# A nanobody on the toxin RelE: reading an interface one side chain at a time

Let me open with a single glutamate. In the patch of target we will be looking at, it is the only acidic side chain, sitting among lysines, an arginine and a good deal of grease. The target is RelE, a bacterial toxin that cuts messenger RNA on the ribosome, and the binder is a nanobody.

The target's sequence: MNLTLIITPEFARAVKSLLKKYRLILNDLKTLEQELSTGEAKAVELGRNCYKTRLPNSSIPVGKSGGFRIIYFYKKDDKIYLLDIYSKTEMGNIRDARLIEILKSNHLE

The starting binder's sequence: DVQLQASGGGSVQAGGSLRLSCVASQNIDEYYFMGWYRQVPGSQRERVALILYEFTQYAGSVEGRFTISRDNAKNSIYLQMNNLKPEDSAVYYCRAIFSGDYWGQGTQVTVSS

In silico complex, binder last:
């Protein structure tokens, strides 16, 4: 199964912020694209048709835990909306208010 | 819908240069993931270059020879290809990902030895 990835402005801004520290992130996102588009990504449900998945961070030493976390929306169509990305080493979990705000801004309620 | 119009392909001798252009039918914003891909018949499309805001990334096989750039005032991205090699021969496609996933029609690049 191949799914189309949609980039939200919030996701792109988060990537821009992370690029200041993690210069290889765009290459890491290529791996994510492949895994999500084929339906092979392992994810945790967050409710509201949102999911969290892990992405290795190639800009930090091999074997370190705390890579990236990707938040996305999917509702059984051929589109996955990327909502947010953060480094686990810098942030614990996405807040519900943040998630709701992103969904409203993108008309994904 | 966004349409992407790629141009600038052609035939060139090895060591030569070409510049590809891709014009979008709508304004392109900095947060759009824009890029160039290439495909040889019988193979999958390969990402050659990507741009997001001011950041770029290249396939290892073209790094140092190819440069992607963006001119948002012209709704365009470009691929400057220098020191071309026969293995660079392919159909080149531009791609934009934002509110959808859009591809241009492709432009042929042929590099003779």

Residues are counted straight along each chain, not by an antibody numbering scheme. That glutamate is E33 of the target, and in the starting model the binder's R95, in CDR3, formed a salt bridge with it. Around this pair, binder residues Y31, F33, L50, L52, Y53, F55 and I97 lay against a largely hydrophobic surface, which included the target's I7, P9, A12, V15, L19, L26 and L29. The backbone of F98 hydrogen-bonded to the backbone of I7.

Everything that follows, poses and outcomes alike, was computed; no experiment has tested any of it. In each round, substitutions were made on the best design so far, which I will call the template.

## Round 1: Y31F/F98W

Binding of this binder to the target, given Y31F/F98W, was predicted to drop, and the template stayed as it was. In the template, Y31 in CDR1 rested on P9 and A12 of the target, while F98 in CDR3 supplied that backbone bond to I7. The variant's pose was too uncertain to read new contacts from. Tryptophan's extra bulk may have been hard to fit, but the two changes came together and neither can be blamed alone.

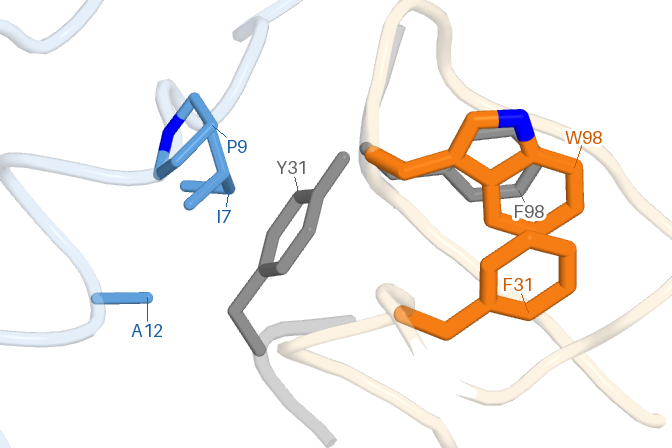
Y31F/F98W laid onto the earlier design's pose, with the old side chains in gray, the new ones in orange and the target's I7, P9 and A12 in blue. Dashes in these pictures mark polar contacts in a single prediction; a bond that most other predictions lack is treated as absent in the text.

## Round 2: I97L

Bearing the I97L substitution, the binder was predicted to bind the target much more strongly, and leucine entered the template. Position 97 is in CDR3, and both the old and the new side chain lay against the target's I7. Around it, Y31 gained a hydrogen bond to R13 and F98 now touched I7 and T8, while F33 let go of L29. Leucine is the same size as isoleucine but branches differently, which perhaps let the neighboring residues settle better.

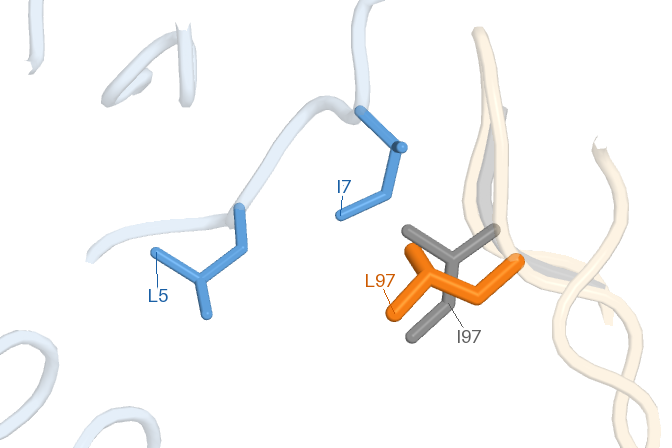
I97L beside the target's L5 and I7.

## Round 3: F33V

For the F33V variant, predicted binding deteriorated badly, so F33 remained. This CDR1 phenylalanine had been lying against I7 and V15 of the target. No reliable pose came back for the valine version. Since this was a lone substitution, the loss belongs to it: valine is hydrophobic too, but probably too small to cover what the aromatic ring had covered.

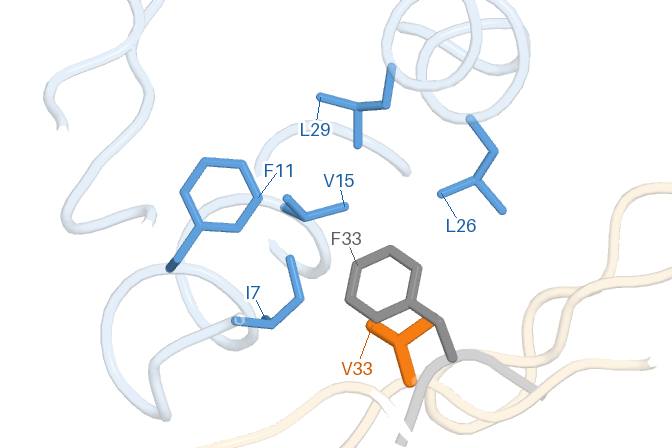
F33V with the target's I7, F11, V15, L26 and L29.

## Round 4: Y53D/R95L

Once Y53D/R95L was considered, binding was expected to decrease sharply relative to the template, which did not change. Y53, in CDR2, had covered A12 and K16 of the target; R95 had held the salt bridge with E33. The new pose could not be trusted. Leucine has no charge to offer E33, so losing that salt bridge probably hurt, though Y53D may have contributed as well.

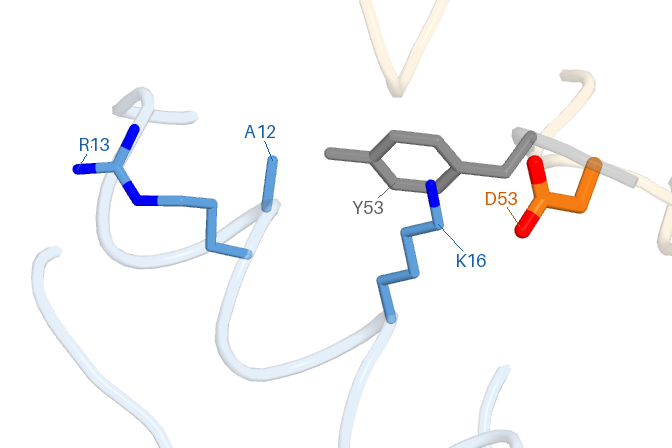
Y53D with the target's A12, R13 and K16.

## Round 5: Y53T/F98S

Y53T/F98S on the target: a probable impairment, and a large one, by the model's reckoning. The template was kept. Y53 had again been covering A12 and K16, and F98 had combined its backbone bond to I7 with side-chain contact to I7, T8 and P9. Both replacements are smaller and more polar than what they replaced, so lost hydrophobic cover is a fair guess. With no dependable pose, the damage cannot be divided between them.

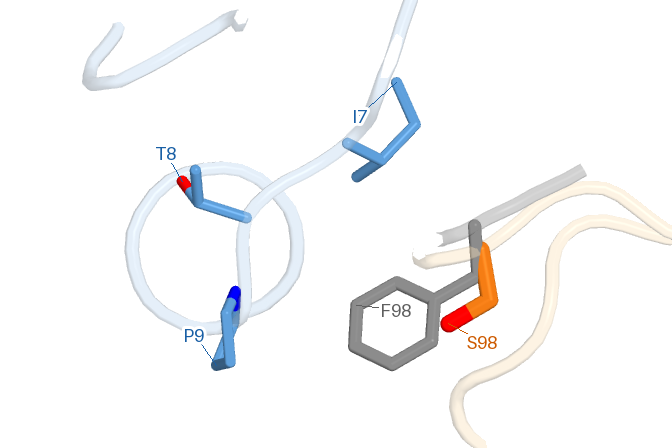
F98S laid onto the earlier design's pose, with the target's I7, T8 and P9.

## Round 6: L50S

As for L50S on this binder, the prediction was much looser binding to the target, and L50 stayed. This CDR2 leucine had been nestled against L26 of the target. Serine made no steady contact with the target at all, and the whole binder was modelled in a different pose. A small polar side chain is a poor partner for a leucine, which probably explains why this anchor failed.

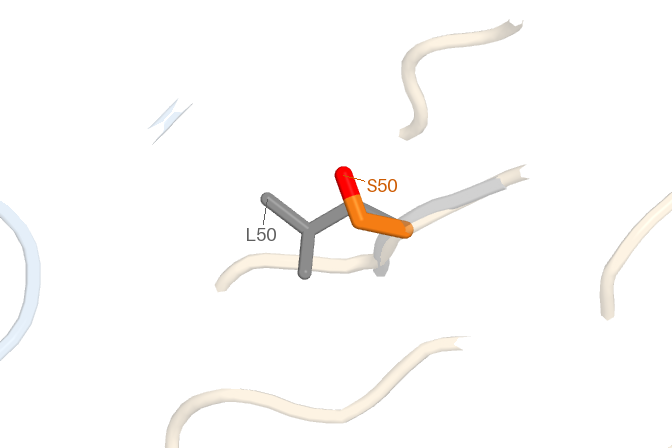
L50S with the old binder laid onto the new pose; no target residue is close enough to be drawn.

## Round 7: Y31Q/Y53F

Binding of this binder to the target, given Y31Q/Y53F, was predicted to drop steeply, and both tyrosines stayed in the template. Here the contacts could be read. Q31 kept the hydrogen bond to the target's R13 but gave up P9 and A12; F53 held on to K16 but lost A12. Glutamine has no aromatic ring, so the hydrogen bond alone was apparently not enough, although Y53F may share the blame.

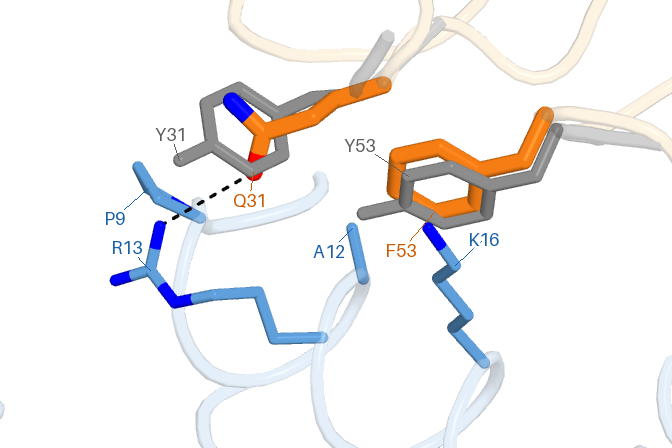
Y31Q/Y53F with the target's P9, A12, R13 and K16.

## Round 8: Y31R/R95W

Bearing the Y31R/R95W substitutions, the binder was predicted to bind the target far more weakly. The template did not move. Y31 had touched P9 and A12 and hydrogen-bonded to R13, while R95 had paired with E33. No trustworthy pose emerged. The charges suggest a reason: one change put an arginine near the target's R13, and the other removed the positive partner of E33. Which mattered more is unknown.

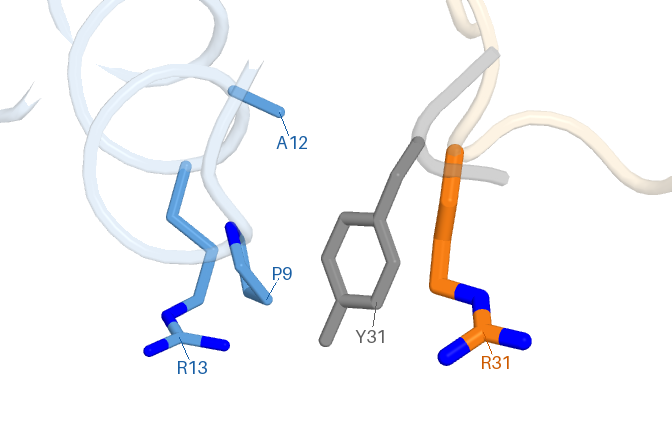
Y31R laid onto the earlier design's pose, with the target's P9, A12 and R13.

## Round 9: Q57I/L97W

For the Q57I/L97W variant, predicted binding deteriorated heavily, leaving the template intact. Q57, in CDR2, had touched L26 and N27 of the target and hydrogen-bonded to N27; L97 had lain against I7. The variant's pose was again unreliable. Isoleucine cannot make a side-chain hydrogen bond and tryptophan is much larger than leucine, so either change could plausibly have done the harm.

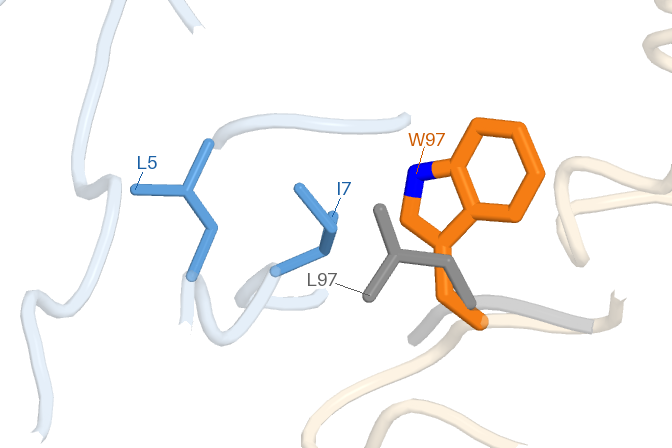
L97W laid onto the earlier design's pose, with the target's L5 and I7.

## Round 10: Y53W/F98L

Once Y53W/F98L was considered, binding was expected to fall far below that of the template, which was retained. The old pair were Y53, over A12 and K16, and F98, bonded to I7 through its backbone and touching I7, T8 and P9 with its side chain. Both new residues are hydrophobic, so loss of greasy character is not the answer. Without a firm pose, the contacts do not explain the result.

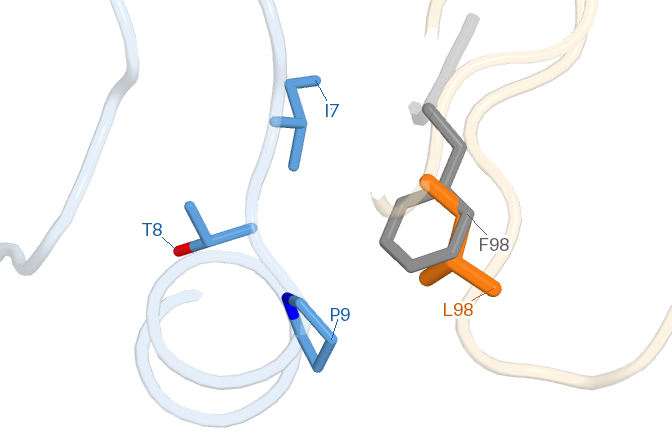
F98L with the target's I7, T8 and P9.

## Round 11: F33A/L52M

F33A/L52M on the target: a probable impairment, again predicted to be large, and neither change was kept. F33 had covered I7 and V15, and L52, in CDR2, had also touched V15. The new pose was not dependable. Alanine leaves little of phenylalanine's surface, which probably opened a gap, much as valine may have done there. What methionine contributed at 52 cannot be separated out.

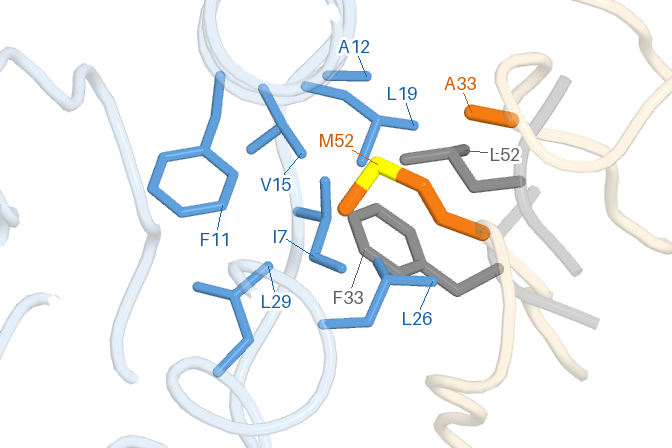
F33A/L52M with the target's I7, F11, A12, V15, L19, L26 and L29.

## Round 12: L52F/S99L

As for L52F/S99L on this binder, the prediction was tighter binding to the target, and both substitutions joined the template. L52 had touched only V15; F52 reached A12, V15, K16, L19 and L26. In CDR3, S99 had merely grazed the target, and L99 did little more. There were costs: F98 lost T8, and R47 came near the like-charged K30. The broad aromatic surface of F52 is the likelier source of the gain, but S99L was never tested apart from it.

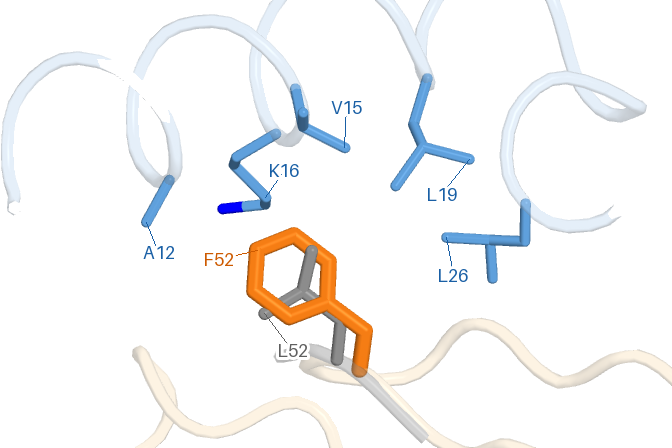
L52F with the target's A12, V15, K16, L19 and L26.

## Round 13: F55Y/F98L

Binding of this binder to the target, given F55Y/F98L, was predicted to drop a long way, so both phenylalanines stayed. F55, in CDR2, had touched K16 and L19; Y55 kept L19 and swapped K16 for R23. L98 still touched I7 but lost P9 and the backbone bond to I7, which L99 took over. Less contact from a smaller residue at 98 may be part of the story, with the added hydroxyl at 55 an equally open suspect.

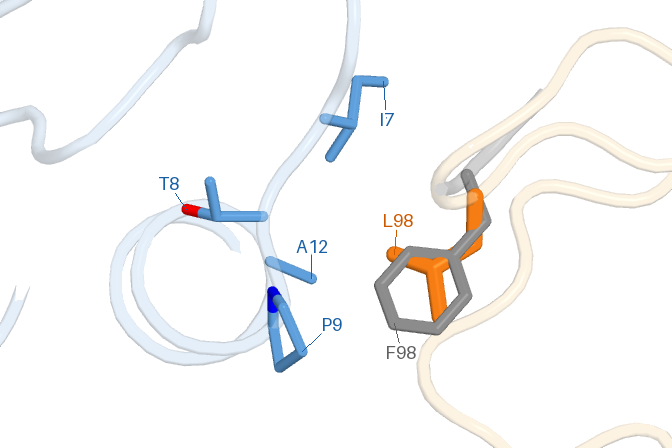
F98L with the target's I7, T8, P9 and A12.

## Round 14: F55Y/F98W

Bearing the F55Y/F98W substitutions, the binder was predicted to bind the target much less strongly, and the template held. This is a puzzle worth pausing on. W98 kept the backbone bond to I7, kept I7 and P9, and added A12. Q57 regained its hydrogen bond to N27, and L99 reached P9. Against that, Y31 lost A12 and R13, and Y55 lost K16. The contacts alone do not account for so large a fall.

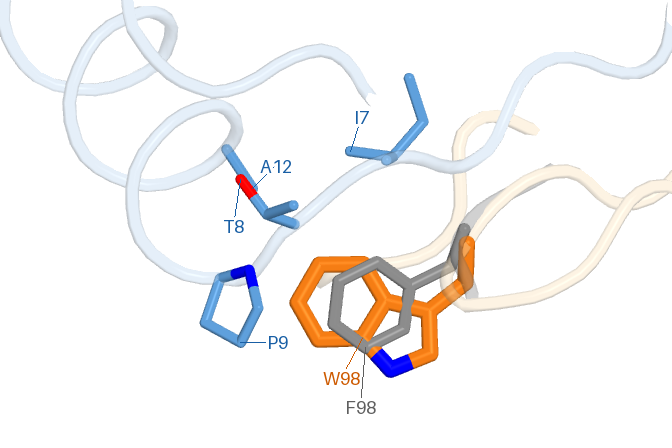
F98W with the target's I7, T8, P9 and A12.

## Round 15: L97F/L99N

For the L97F/L99N variant, predicted binding deteriorated severely, and both leucines remained. F97 left I7 and lay against E33 instead. N99 hydrogen-bonded through its side chain to the backbone of I7. Y32 picked up I7 and A12, and Y53 regained A12, while Y31 lost A12 and R13. A phenylalanine beside a charged glutamate is a poor trade for a leucine on an isoleucine, which may be the reason, though L99N clouds the verdict.

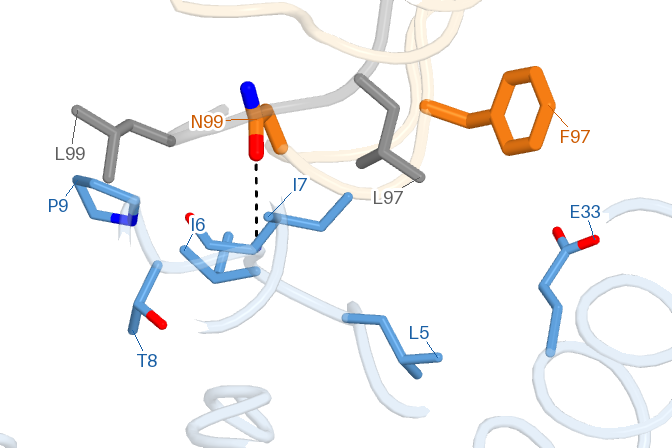
L97F/L99N with the target's L5, I6, I7, T8, P9 and E33.

## Round 16: Q57D/F98G

Once Q57D/F98G was considered, binding was expected to increase relative to the template, and both changes were adopted. D57 only skimmed L26 and N27, where Q57 had sat firmly. G98 gave up the side-chain contacts to I7 and P9 but kept the backbone bond to I7. Meanwhile Y32 moved onto I7, P9 and A12, as Y31 lost A12 and R13. Perhaps removing the bulk at 98 made room for Y32; the share due to Q57D is unknown.

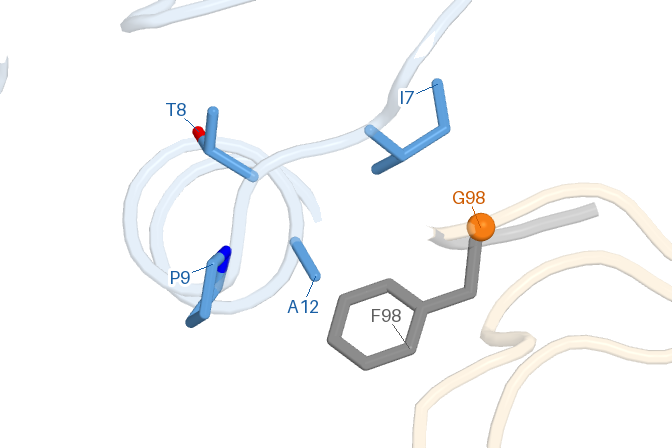
F98G with the target's I7, T8, P9 and A12.

## Round 17: E54Y/L97V

E54Y/L97V on the target: a probable impairment, predicted to be large, so neither entered the template. E54, in CDR2, had been only loosely near K16; Y54 lay against K30. L97 had touched L5 and I7, whereas V97 ended up on P9 and R13 in a different overall pose. Valine is smaller than leucine and may have anchored the loop less well, but E54Y came with it.

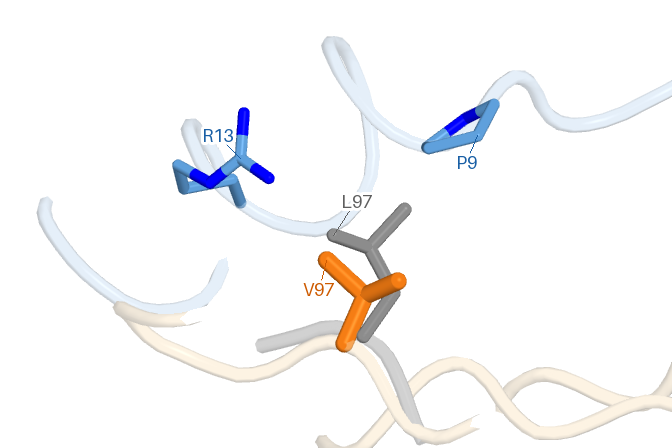
L97V with the old binder laid onto the new pose, and the target's P9 and R13.

## The design that came out on top

The best design was the template left by Round 16. It carried I97L, L52F, S99L, Q57D and F98G, and was predicted to bind far better than the start.

The final binder's sequence: DVQLQASGGGSVQAGGSLRLSCVASQNIDEYYFMGWYRQVPGSQRERVALIFYEFTDYAGSVEGRFTISRDNAKNSIYLQMNNLKPEDSAVYYCRALGLGDYWGQGTQVTVSS

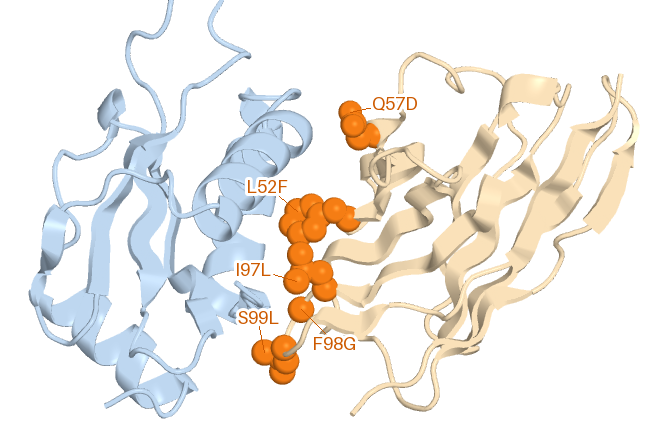
The whole final complex, with the target in pale blue, the binder in pale orange and the side chains that differ from the start as orange spheres.

## What this target wants from a binder

The predictions favor a greasy core with a few well-placed polar contacts. At 33, keep the phenylalanine: valine alone was predicted to be costly, and alanine fared no better in company. At 50, keep leucine against L26, and avoid serine. At 52, a broad aromatic looks best, with the caveat that F52 arrived alongside L99.

Position 97 favors leucine facing L5 and I7. Its advantage over isoleucine was isolated; the failures of tryptophan, phenylalanine and valine were not. At 98, the backbone bond to I7 seems worth preserving, but it did not rescue tryptophan. Glycine succeeded together with D57, while serine, leucine and tryptophan failed in pairs, so small size alone is no guarantee.

Keep R95 opposite E33, since both uncharged replacements fell in combined changes. Tyrosine at 53 and phenylalanine at 55 are the safer choices on similar, unseparated evidence. Every replacement of Y31 also lost, but always with a partner and before Y32 took over P9 and A12, so its present value is open. Finally, two blemishes remain in the best model: R47 bonds to the backbone of L26 yet sits near K30, and the binder's D101 lies near E33. Avoid adding more like charge at either spot.